Biochemist: A binder at this site has to satisfy the backbone of a strand and cover the hydrophobic side chains beside it, all within a rim of charged residues. The target is a UspA domain protein from Acidaminococcus.

Its sequence is: MFKKFLVPIDGSQTSFRALETAADMAKAVGGELIVIHVVPSNKVNQLIVVGNKPVKDTSVKPTQIGKMVLDTAKDKLKDFAGAAEFDMEFGDAAEMAVTVAREKGADAIVIGKRGLSGVEEFLLGSVSSKVAQLSPVPVIIVK

The starting design, a 63-residue minibinder, is: MRREFRLEDLIVAIPDRSGRPTLFPLDDDTVMPFAPPDEDRSPSSLIRRALDLLERAVERLAQ

The predicted pose of the binder on its target:
């Protein structure tokens, strides 16, 4: 029985719908959630912000955006009774989702059909398509 | 407002031995073929049936 669900989120409405669907699934089986946000590794801004001191307050850093995305997920899951873990990762979104799923022993990955860059209704986004191709576990794609 | 859970909003990708995923959409008939009309169709029941089906499919592909 599936018990541990990995949910990659990027702040898009579809990623939060995937999160809510995963919460419904975990609730139905008494399972738990691993929620991740992946910050692209090629963004120098995230490497310039060392420690807890911001470089300039007028710029929005990828890690600050990542924290906002994860804080929103925590709020959406405030009534979820099961175990939920929230992690920020760095790298390629699809590769990191698969890596974390393997490392944490996730039974499935629950992901939105499209992320922030997806526009076509019937096509998978680049991240969800790559996750489906690489994942060693079932991938539940939420439209 | 939060959307109601619906199986038709889901697409499932199951990896096979070749490393190519099999994609298939879900719906009530997929998870409850020939079910009686009074069968429980609550979201929690449908979820459990879908996940049980997926577990069986994964087991077949792991041989």
């Amino acid at each position: 029985m599936f018990k541990k669900f990995l949910v990659p989120i990027d702040g898009s409405q579809t990623s939060f719908r995937a999160l809510e669907t995963a919460a419904d699934m975990a609730k139905a089986v008494g399972g738990e959630l691993i929620v991740i946000h992946v910050v692209p590794s090629n963004k120098v801004n995230q490497l310039i912000v060392v420690g807890n001191k911001p470089v300039k307050d007028t710029s929005v850093k990828p890690t600050q955006i990542g924290k906002m995305v994860l804080d929103t997920a925590k709020d959406k899951l405030k009534d979820f009774a099961g175990a939920a873990e929230f992690d920020m990762e760095f790298g390629d979104a699809a590769e990191m989702a698969v890596t974390v799923a393997r490392e944490k022993g996730a039974d499935a990955i629950v992901i939105g059909k499209r992320g922030l860059s997806g526009v076509e209704e019937f096509l998978l986004g680049s991240v969800s398509s790559k996750v489906a191709q690489l994942s060693p576990v079932p991938v539940i794609i939420v439209k | 407002m939060r959307r109601e859970f619906r199986l038709e909003d889901l697409i499932v990708a199951i990896p096979d031995r070749s490393g190519r995923p099999t994609l298939f959409p879900l719906d009530d008939d997929t998870v409850m073929p020939f079910a009686p009309p009074d069968e429980d169709r609550s979201p929690s029941s449908l979820i459990r049936r879908a996940l049980d089906l997926l577990e069986r499919a994964v087991e077949r592909l792991a041989q």

Structural biologist: Every structure and effect on binding here comes from computation rather than measurement.

Biochemist: In the binder's helix, Glu55 hydrogen-bonds to the backbone of target Met1. What happens with tyrosine in place of Glu55?

Structural biologist: The mutant comes out behind the starting design in the prediction. The ring lies against target Met1 and Phe2, and binder Leu51 gains contact with target Met25. The hydrogen bond is gone, but that alone need not be the cause; the ring may simply be too bulky here.

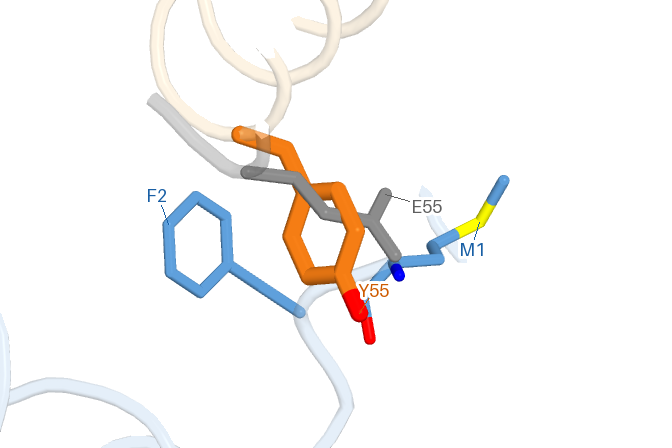
Tyrosine (orange) in place of Glu55 (gray), with target Met1 and Phe2 (blue). The close-ups each come from a single predicted structure, whose polar contacts are dashed; the text goes by what most predictions agree on, which may be fewer bonds.

Biochemist: A turn away, binder Leu51 rests against target Phe2 and Phe5. How about isoleucine in place of Leu51?

Structural biologist: Predicted affinity decreases. Isoleucine meets target Met25 and Val29 instead of the phenylalanines. Binder Glu55 picks up target Phe2, while binder Ile47 loses target Ala28. Branching next to the backbone probably keeps the side chain from reaching the rings as leucine does.

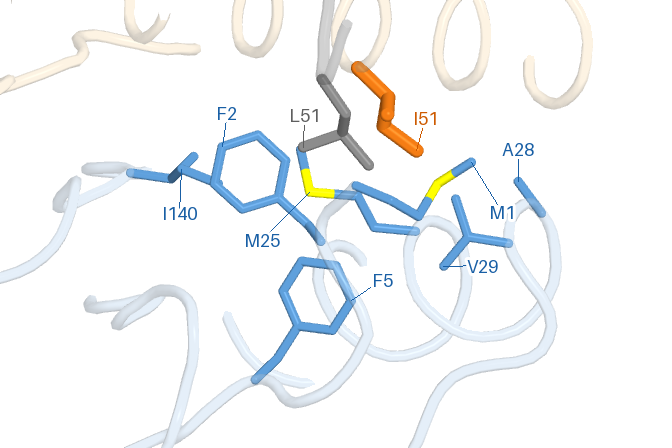
Isoleucine in place of Leu51, with target Phe2, Phe5, Met25 and Val29.

Biochemist: Ser44, also in the binder's helix, only grazes target Ala28. What does glutamate in place of Ser44 do?

Structural biologist: The prediction is essentially unchanged. Glutamate makes fuller contact with Ala28, but apparently gains little from so small a side chain. Serine stays.

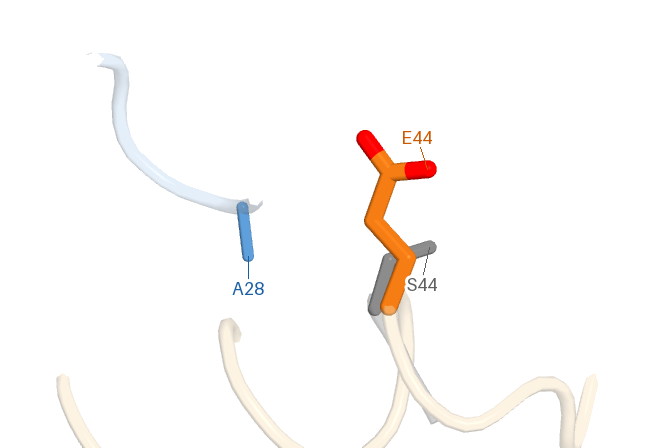
Glutamate in place of Ser44, with target Ala28.

Biochemist: Arg2, in a binder loop, lies against target Glu20, hydrogen-bonds to its backbone and forms a salt bridge with target Asp24. And lysine in place of Arg2?

Structural biologist: It comes out about level in the prediction and is not kept. Lysine retains only the salt bridge, which suggests that a flexible, positive side chain supplies most of what matters here.

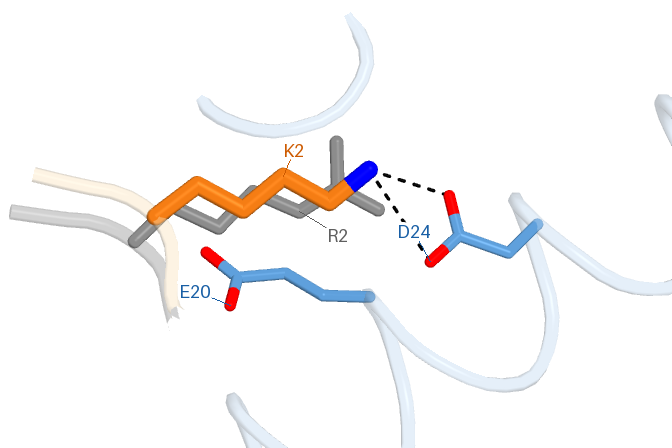
Lysine in place of Arg2, with target Glu20 and Asp24.

Biochemist: From the binder's helix, Val58 touches target Pro138. What about isoleucine in place of Val58?

Structural biologist: Predicted affinity hardly moves, so valine remains. Isoleucine touches the same proline, while binder Leu54 loses contact with target Ile140. The extra carbon seems to fit without adding anything useful.

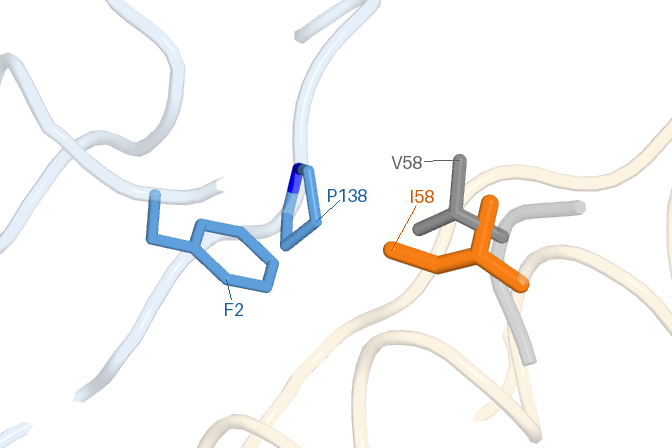
Isoleucine in place of Val58, with target Phe2 and Pro138.

Biochemist: That helical Leu54 sits against target Phe2 and Ile140. How does phenylalanine in place of Leu54 fare?

Structural biologist: This mutant is expected to be a weaker binder. The ring keeps both partners, and binder Val12 and Glu55 gain contacts with target Ile140 and Phe2, respectively. Those contacts don't explain the decline, though a rigid ring may fit less comfortably than leucine.

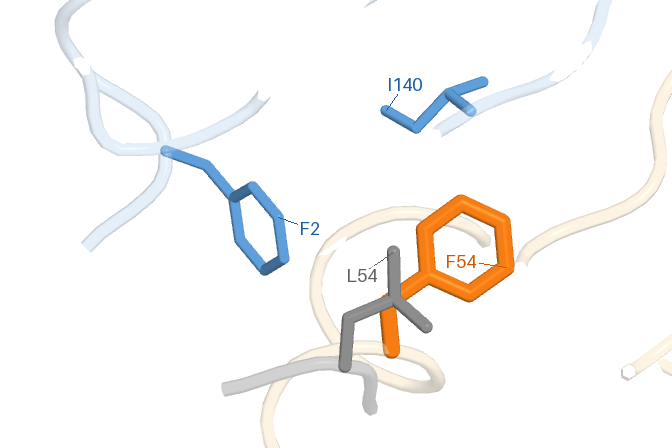
Phenylalanine in place of Leu54, with target Phe2 and Ile140.

Biochemist: Back at the binder leucine that touches target Phe2 and Phe5, what comes of valine in place of Leu51?

Structural biologist: It is a poorer predicted binder. Like isoleucine, valine trades the rings for target Met25 and Val29, while binder Glu55 gains target Phe2. Both residues branch at the beta carbon, so leucine's shape, and perhaps its greater preference for helices, seems to count beyond hydrophobicity alone.

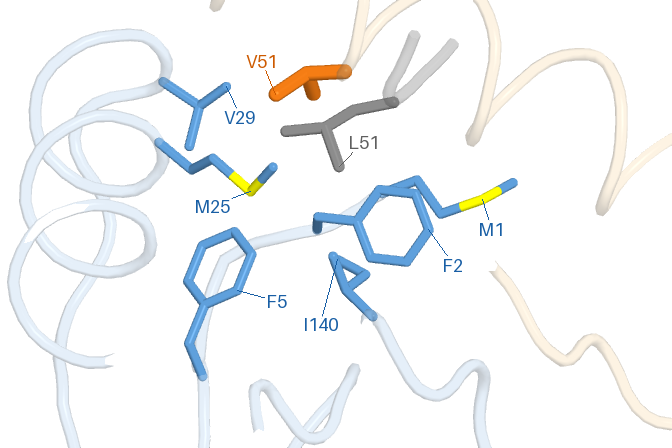
Valine in place of Leu51, with target Phe2, Phe5, Met25 and Val29.

Biochemist: In the binder's first strand, Ile11 pairs its backbone with target Ile141 and leans on target Lys143. What about glutamine in place of Ile11?

Structural biologist: The substitution is computed to be roughly neutral and is not carried forward. Glutamine keeps the pairing and hydrogen-bonds to target Lys113, but leaves Lys143. Binder Glu8 loses its backbone hydrogen bond to Lys143, and binder Glu55 gains target Phe2. These changes may cancel.

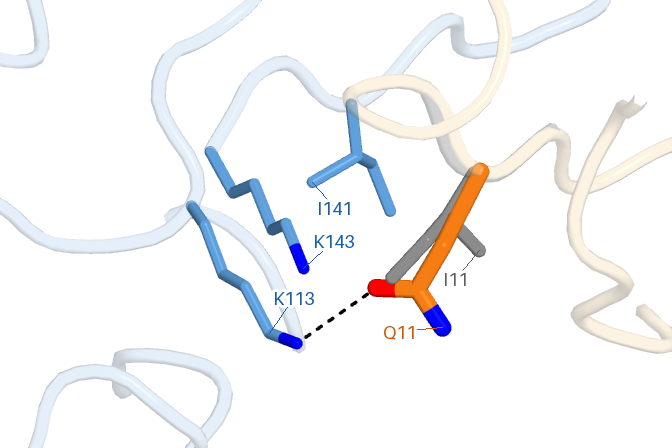
Glutamine in place of Ile11, with target Lys113, Ile141 and Lys143.

Biochemist: And valine in place of Ile11, shortening the side chain that meets target Lys143?

Structural biologist: Again, predicted affinity is much the same, and isoleucine stays. Valine gives up Lys143 but preserves the backbone bond to target Ile141. Both mutants suggest that this position works mainly through its backbone.

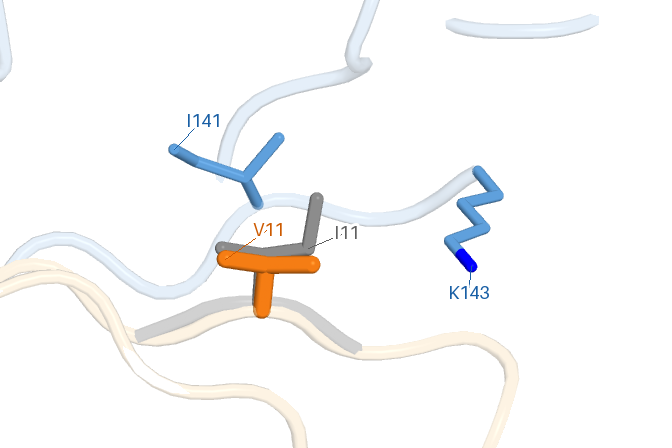
Valine in place of Ile11, with target Ile141 and Lys143.

Biochemist: Along that binder strand, Ala13 touches target Ala132 and shares a backbone hydrogen bond with target Val139. What follows from proline in place of Ala13?

Structural biologist: The mutant comes out far behind in the prediction. No reliable bound arrangement emerges, so there are no new contacts to describe. Proline lacks an amide hydrogen and restricts the backbone, which probably disrupts the strand pairing.

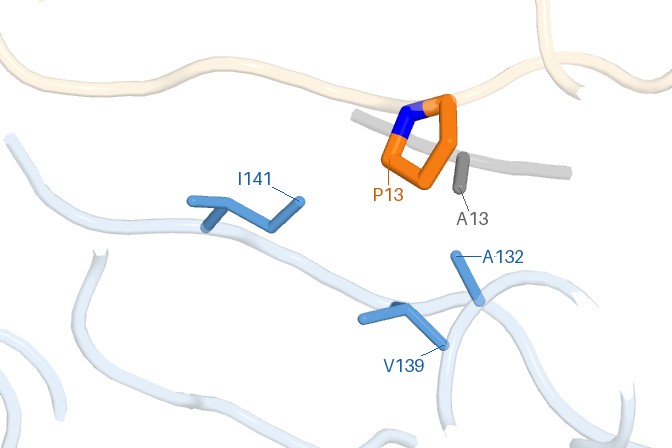
Proline in place of Ala13, with target Ala132, Val139 and Ile141.

Biochemist: Arg48 reaches from the binder's helix to hydrogen-bond with the backbone of target Ala28. How about alanine in place of Arg48?

Structural biologist: That is computed to be unfavorable. Alanine makes no lasting contact with the target, although binder Leu51 gains target Met25. The likely cost is the hydrogen bond, which a methyl group cannot supply.

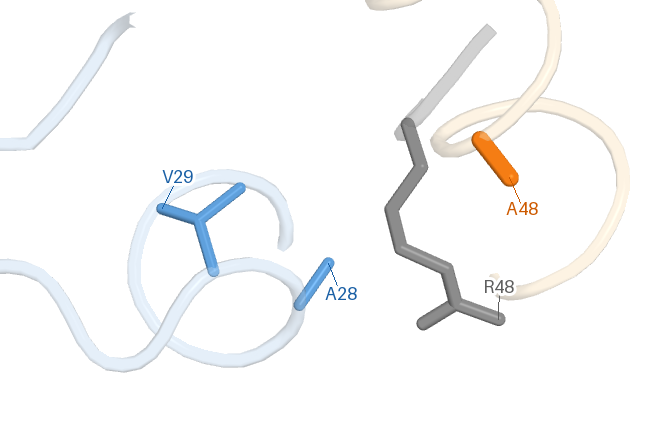
Alanine in place of Arg48, with target Ala28 and Val29.

Biochemist: Returning to the binder's hydrogen bond with the backbone of target Met1, what does leucine in place of Glu55 do?

Structural biologist: The prediction shows little difference, and glutamate is retained. Leucine merely brushes target Met1 and Phe2. The hydrogen bond therefore looks dispensable, and tyrosine's result more plausibly reflects its size or shape.

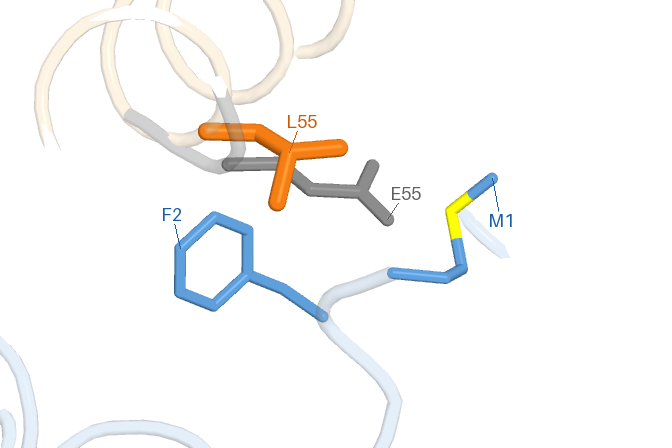
Leucine in place of Glu55, with target Met1 and Phe2.

Biochemist: What about tryptophan in place of Leu54, where the binder meets target Phe2 and Ile140?

Structural biologist: Predicted affinity decreases sharply. Tryptophan touches both, plus target Ala108 and Pro138, so broader contact is no guarantee of a better fit. The penalty grows from phenylalanine to tryptophan, suggesting that space here is limited.

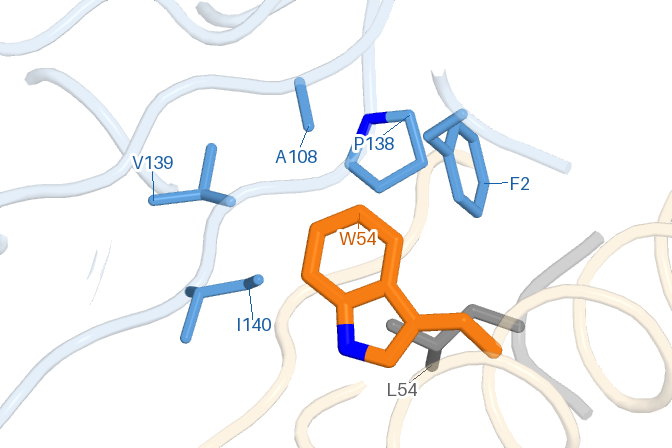
Tryptophan in place of Leu54, with target Phe2, Ala108, Pro138 and Ile140.

Biochemist: Ser18 lies in a binder loop and has no consistent partner on the target. What happens with glutamate in place of Ser18?

Structural biologist: This mutant comes out ahead in the prediction and replaces the starting design as the best design so far. Glutamate has no consistent partner either, so contacts don't explain the gain. An effect on loop shape or overall charge is possible.

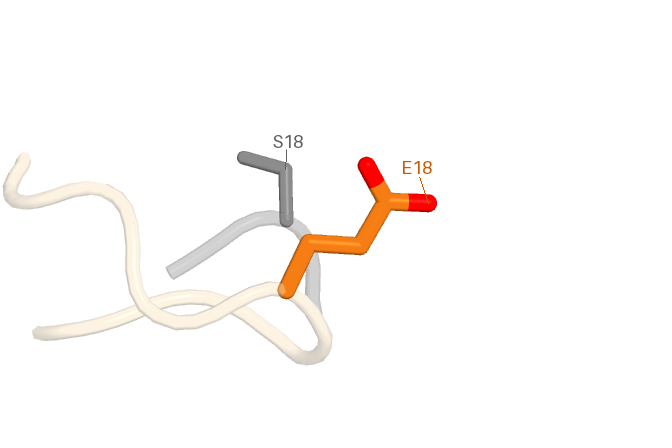
Glutamate in place of Ser18, with no target residue near enough to be drawn.

Biochemist: With Glu18 carried forward, take Asp9, a binder loop residue whose backbone hydrogen-bonds to that of target Lys143. How does glutamate in place of Asp9 compare?

Structural biologist: It is expected to be a weaker binder than the best design so far. The backbone bond persists, and binder Ala13 regains a contact with target Ala132 that the Glu18 design lacks. Neither accounts for the decline; perhaps the longer side chain places its charge less favorably.

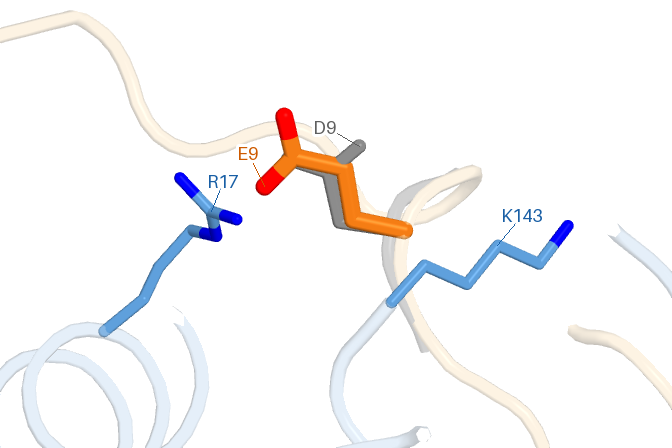
Glutamate in place of Asp9, with target Arg17 and Lys143.

Biochemist: In the best design so far, binder Arg2 rests against target Glu20. What about tyrosine in place of Arg2?

Structural biologist: That makes a much poorer predicted binder. Tyrosine loses Glu20 and only skims target Asp24. Since lysine is tolerated, this acidic patch probably favors a flexible, positive partner over a neutral ring.

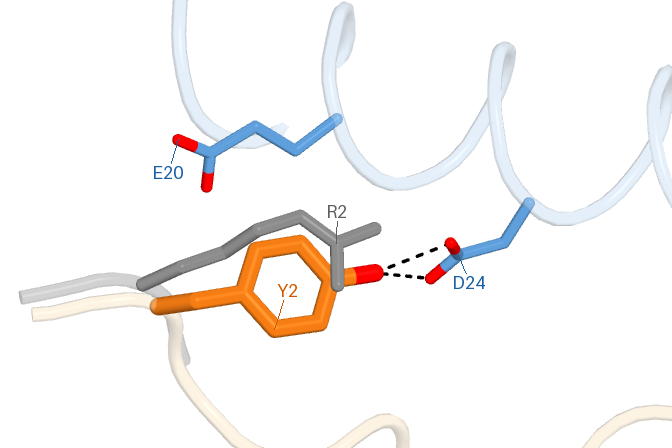
Tyrosine in place of Arg2, with target Glu20 and Asp24.

Biochemist: Pro15, in the binder's first strand, nestles against target Pro136 and Val137. And valine in place of Pro15?

Structural biologist: Predicted affinity holds roughly steady, and proline stays. Valine makes only glancing contact with target Ala132, Gln133 and Ser135. Target Ala132 gains binder Ala13 and loses binder Pro21, while binder Leu54 gains target Pro138. The surrounding contacts seem able to compensate.

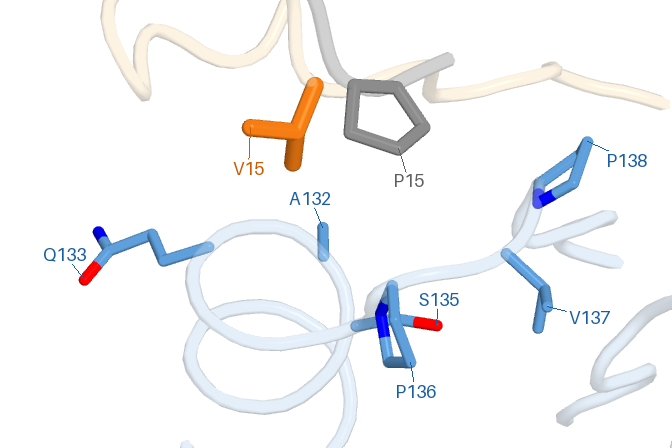
Valine in place of Pro15, with target Ala132, Gln133, Ser135, Pro136 and Val137.

Biochemist: At the binder's backbone link to target Lys143, what does asparagine in place of Asp9 do?

Structural biologist: Predicted affinity increases greatly, making this the best design so far. The backbone bond remains, and binder Val12 gains contact with target Ile140, which hardly explains so large a change. Asparagine keeps aspartate's size without its charge, whereas glutamate keeps the charge and extends it. Relief of an unfavorable electrostatic interaction would fit both results.

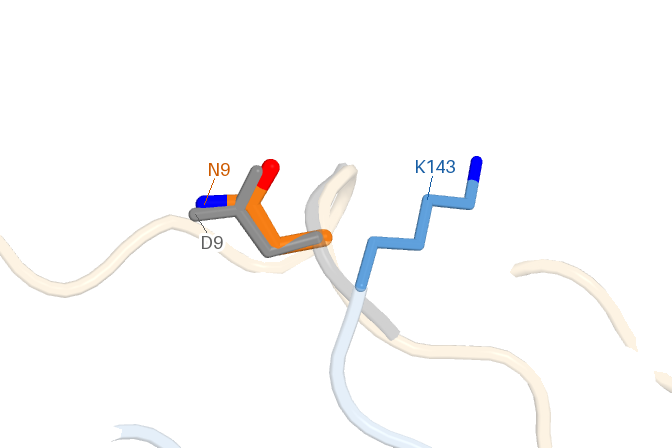
Asparagine in place of Asp9, with target Lys143.

Biochemist: Which design is best overall?

Structural biologist: The one with glutamate in place of Ser18 and asparagine in place of Asp9. It comes out far ahead of the start in the prediction, and its interface is modelled with confidence.

Its sequence is: MRREFRLENLIVAIPDREGRPTLFPLDDDTVMPFAPPDEDRSPSSLIRRALDLLERAVERLAQ

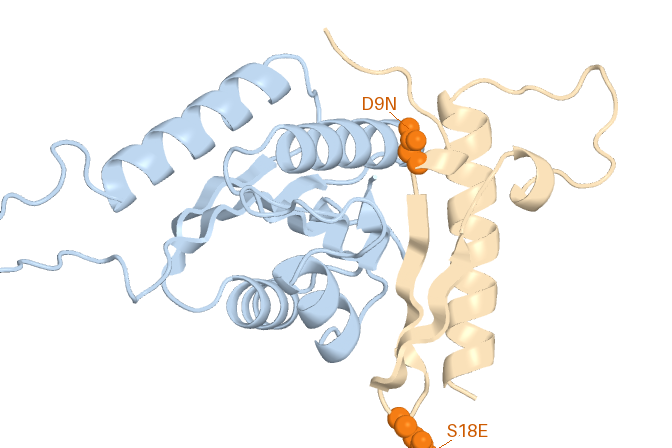
The final complex, with the target pale blue, the binder pale orange, and binder Asn9 and Glu18 as orange spheres.

Biochemist: So what does this target want from a binder?

Structural biologist: The predictions favor backbone pairing from binder positions 9, 11 and 13 to target Lys143, Ile141 and Val139, with binder Leu10 covering target Ile140 and Val142. Position 11 tolerates other side chains, but proline at 13 is to be avoided, and neutral asparagine is preferred to either acid at 9.

On the binder's helix, they favor leucine at 51 and 54 against target Phe2, without beta branching at 51 or aromatic bulk at 54. Arginine at 48, reaching the backbone of target Ala28, is preferred to alanine. Binder positions 15, 44 and 58 each tolerate the one alternative tried, and 55 accepts leucine more readily than tyrosine.

In the binder's loops, they favor glutamate over serine at 18, for reasons the contacts leave open, and arginine or lysine over tyrosine at 2, facing target Glu20 and Asp24.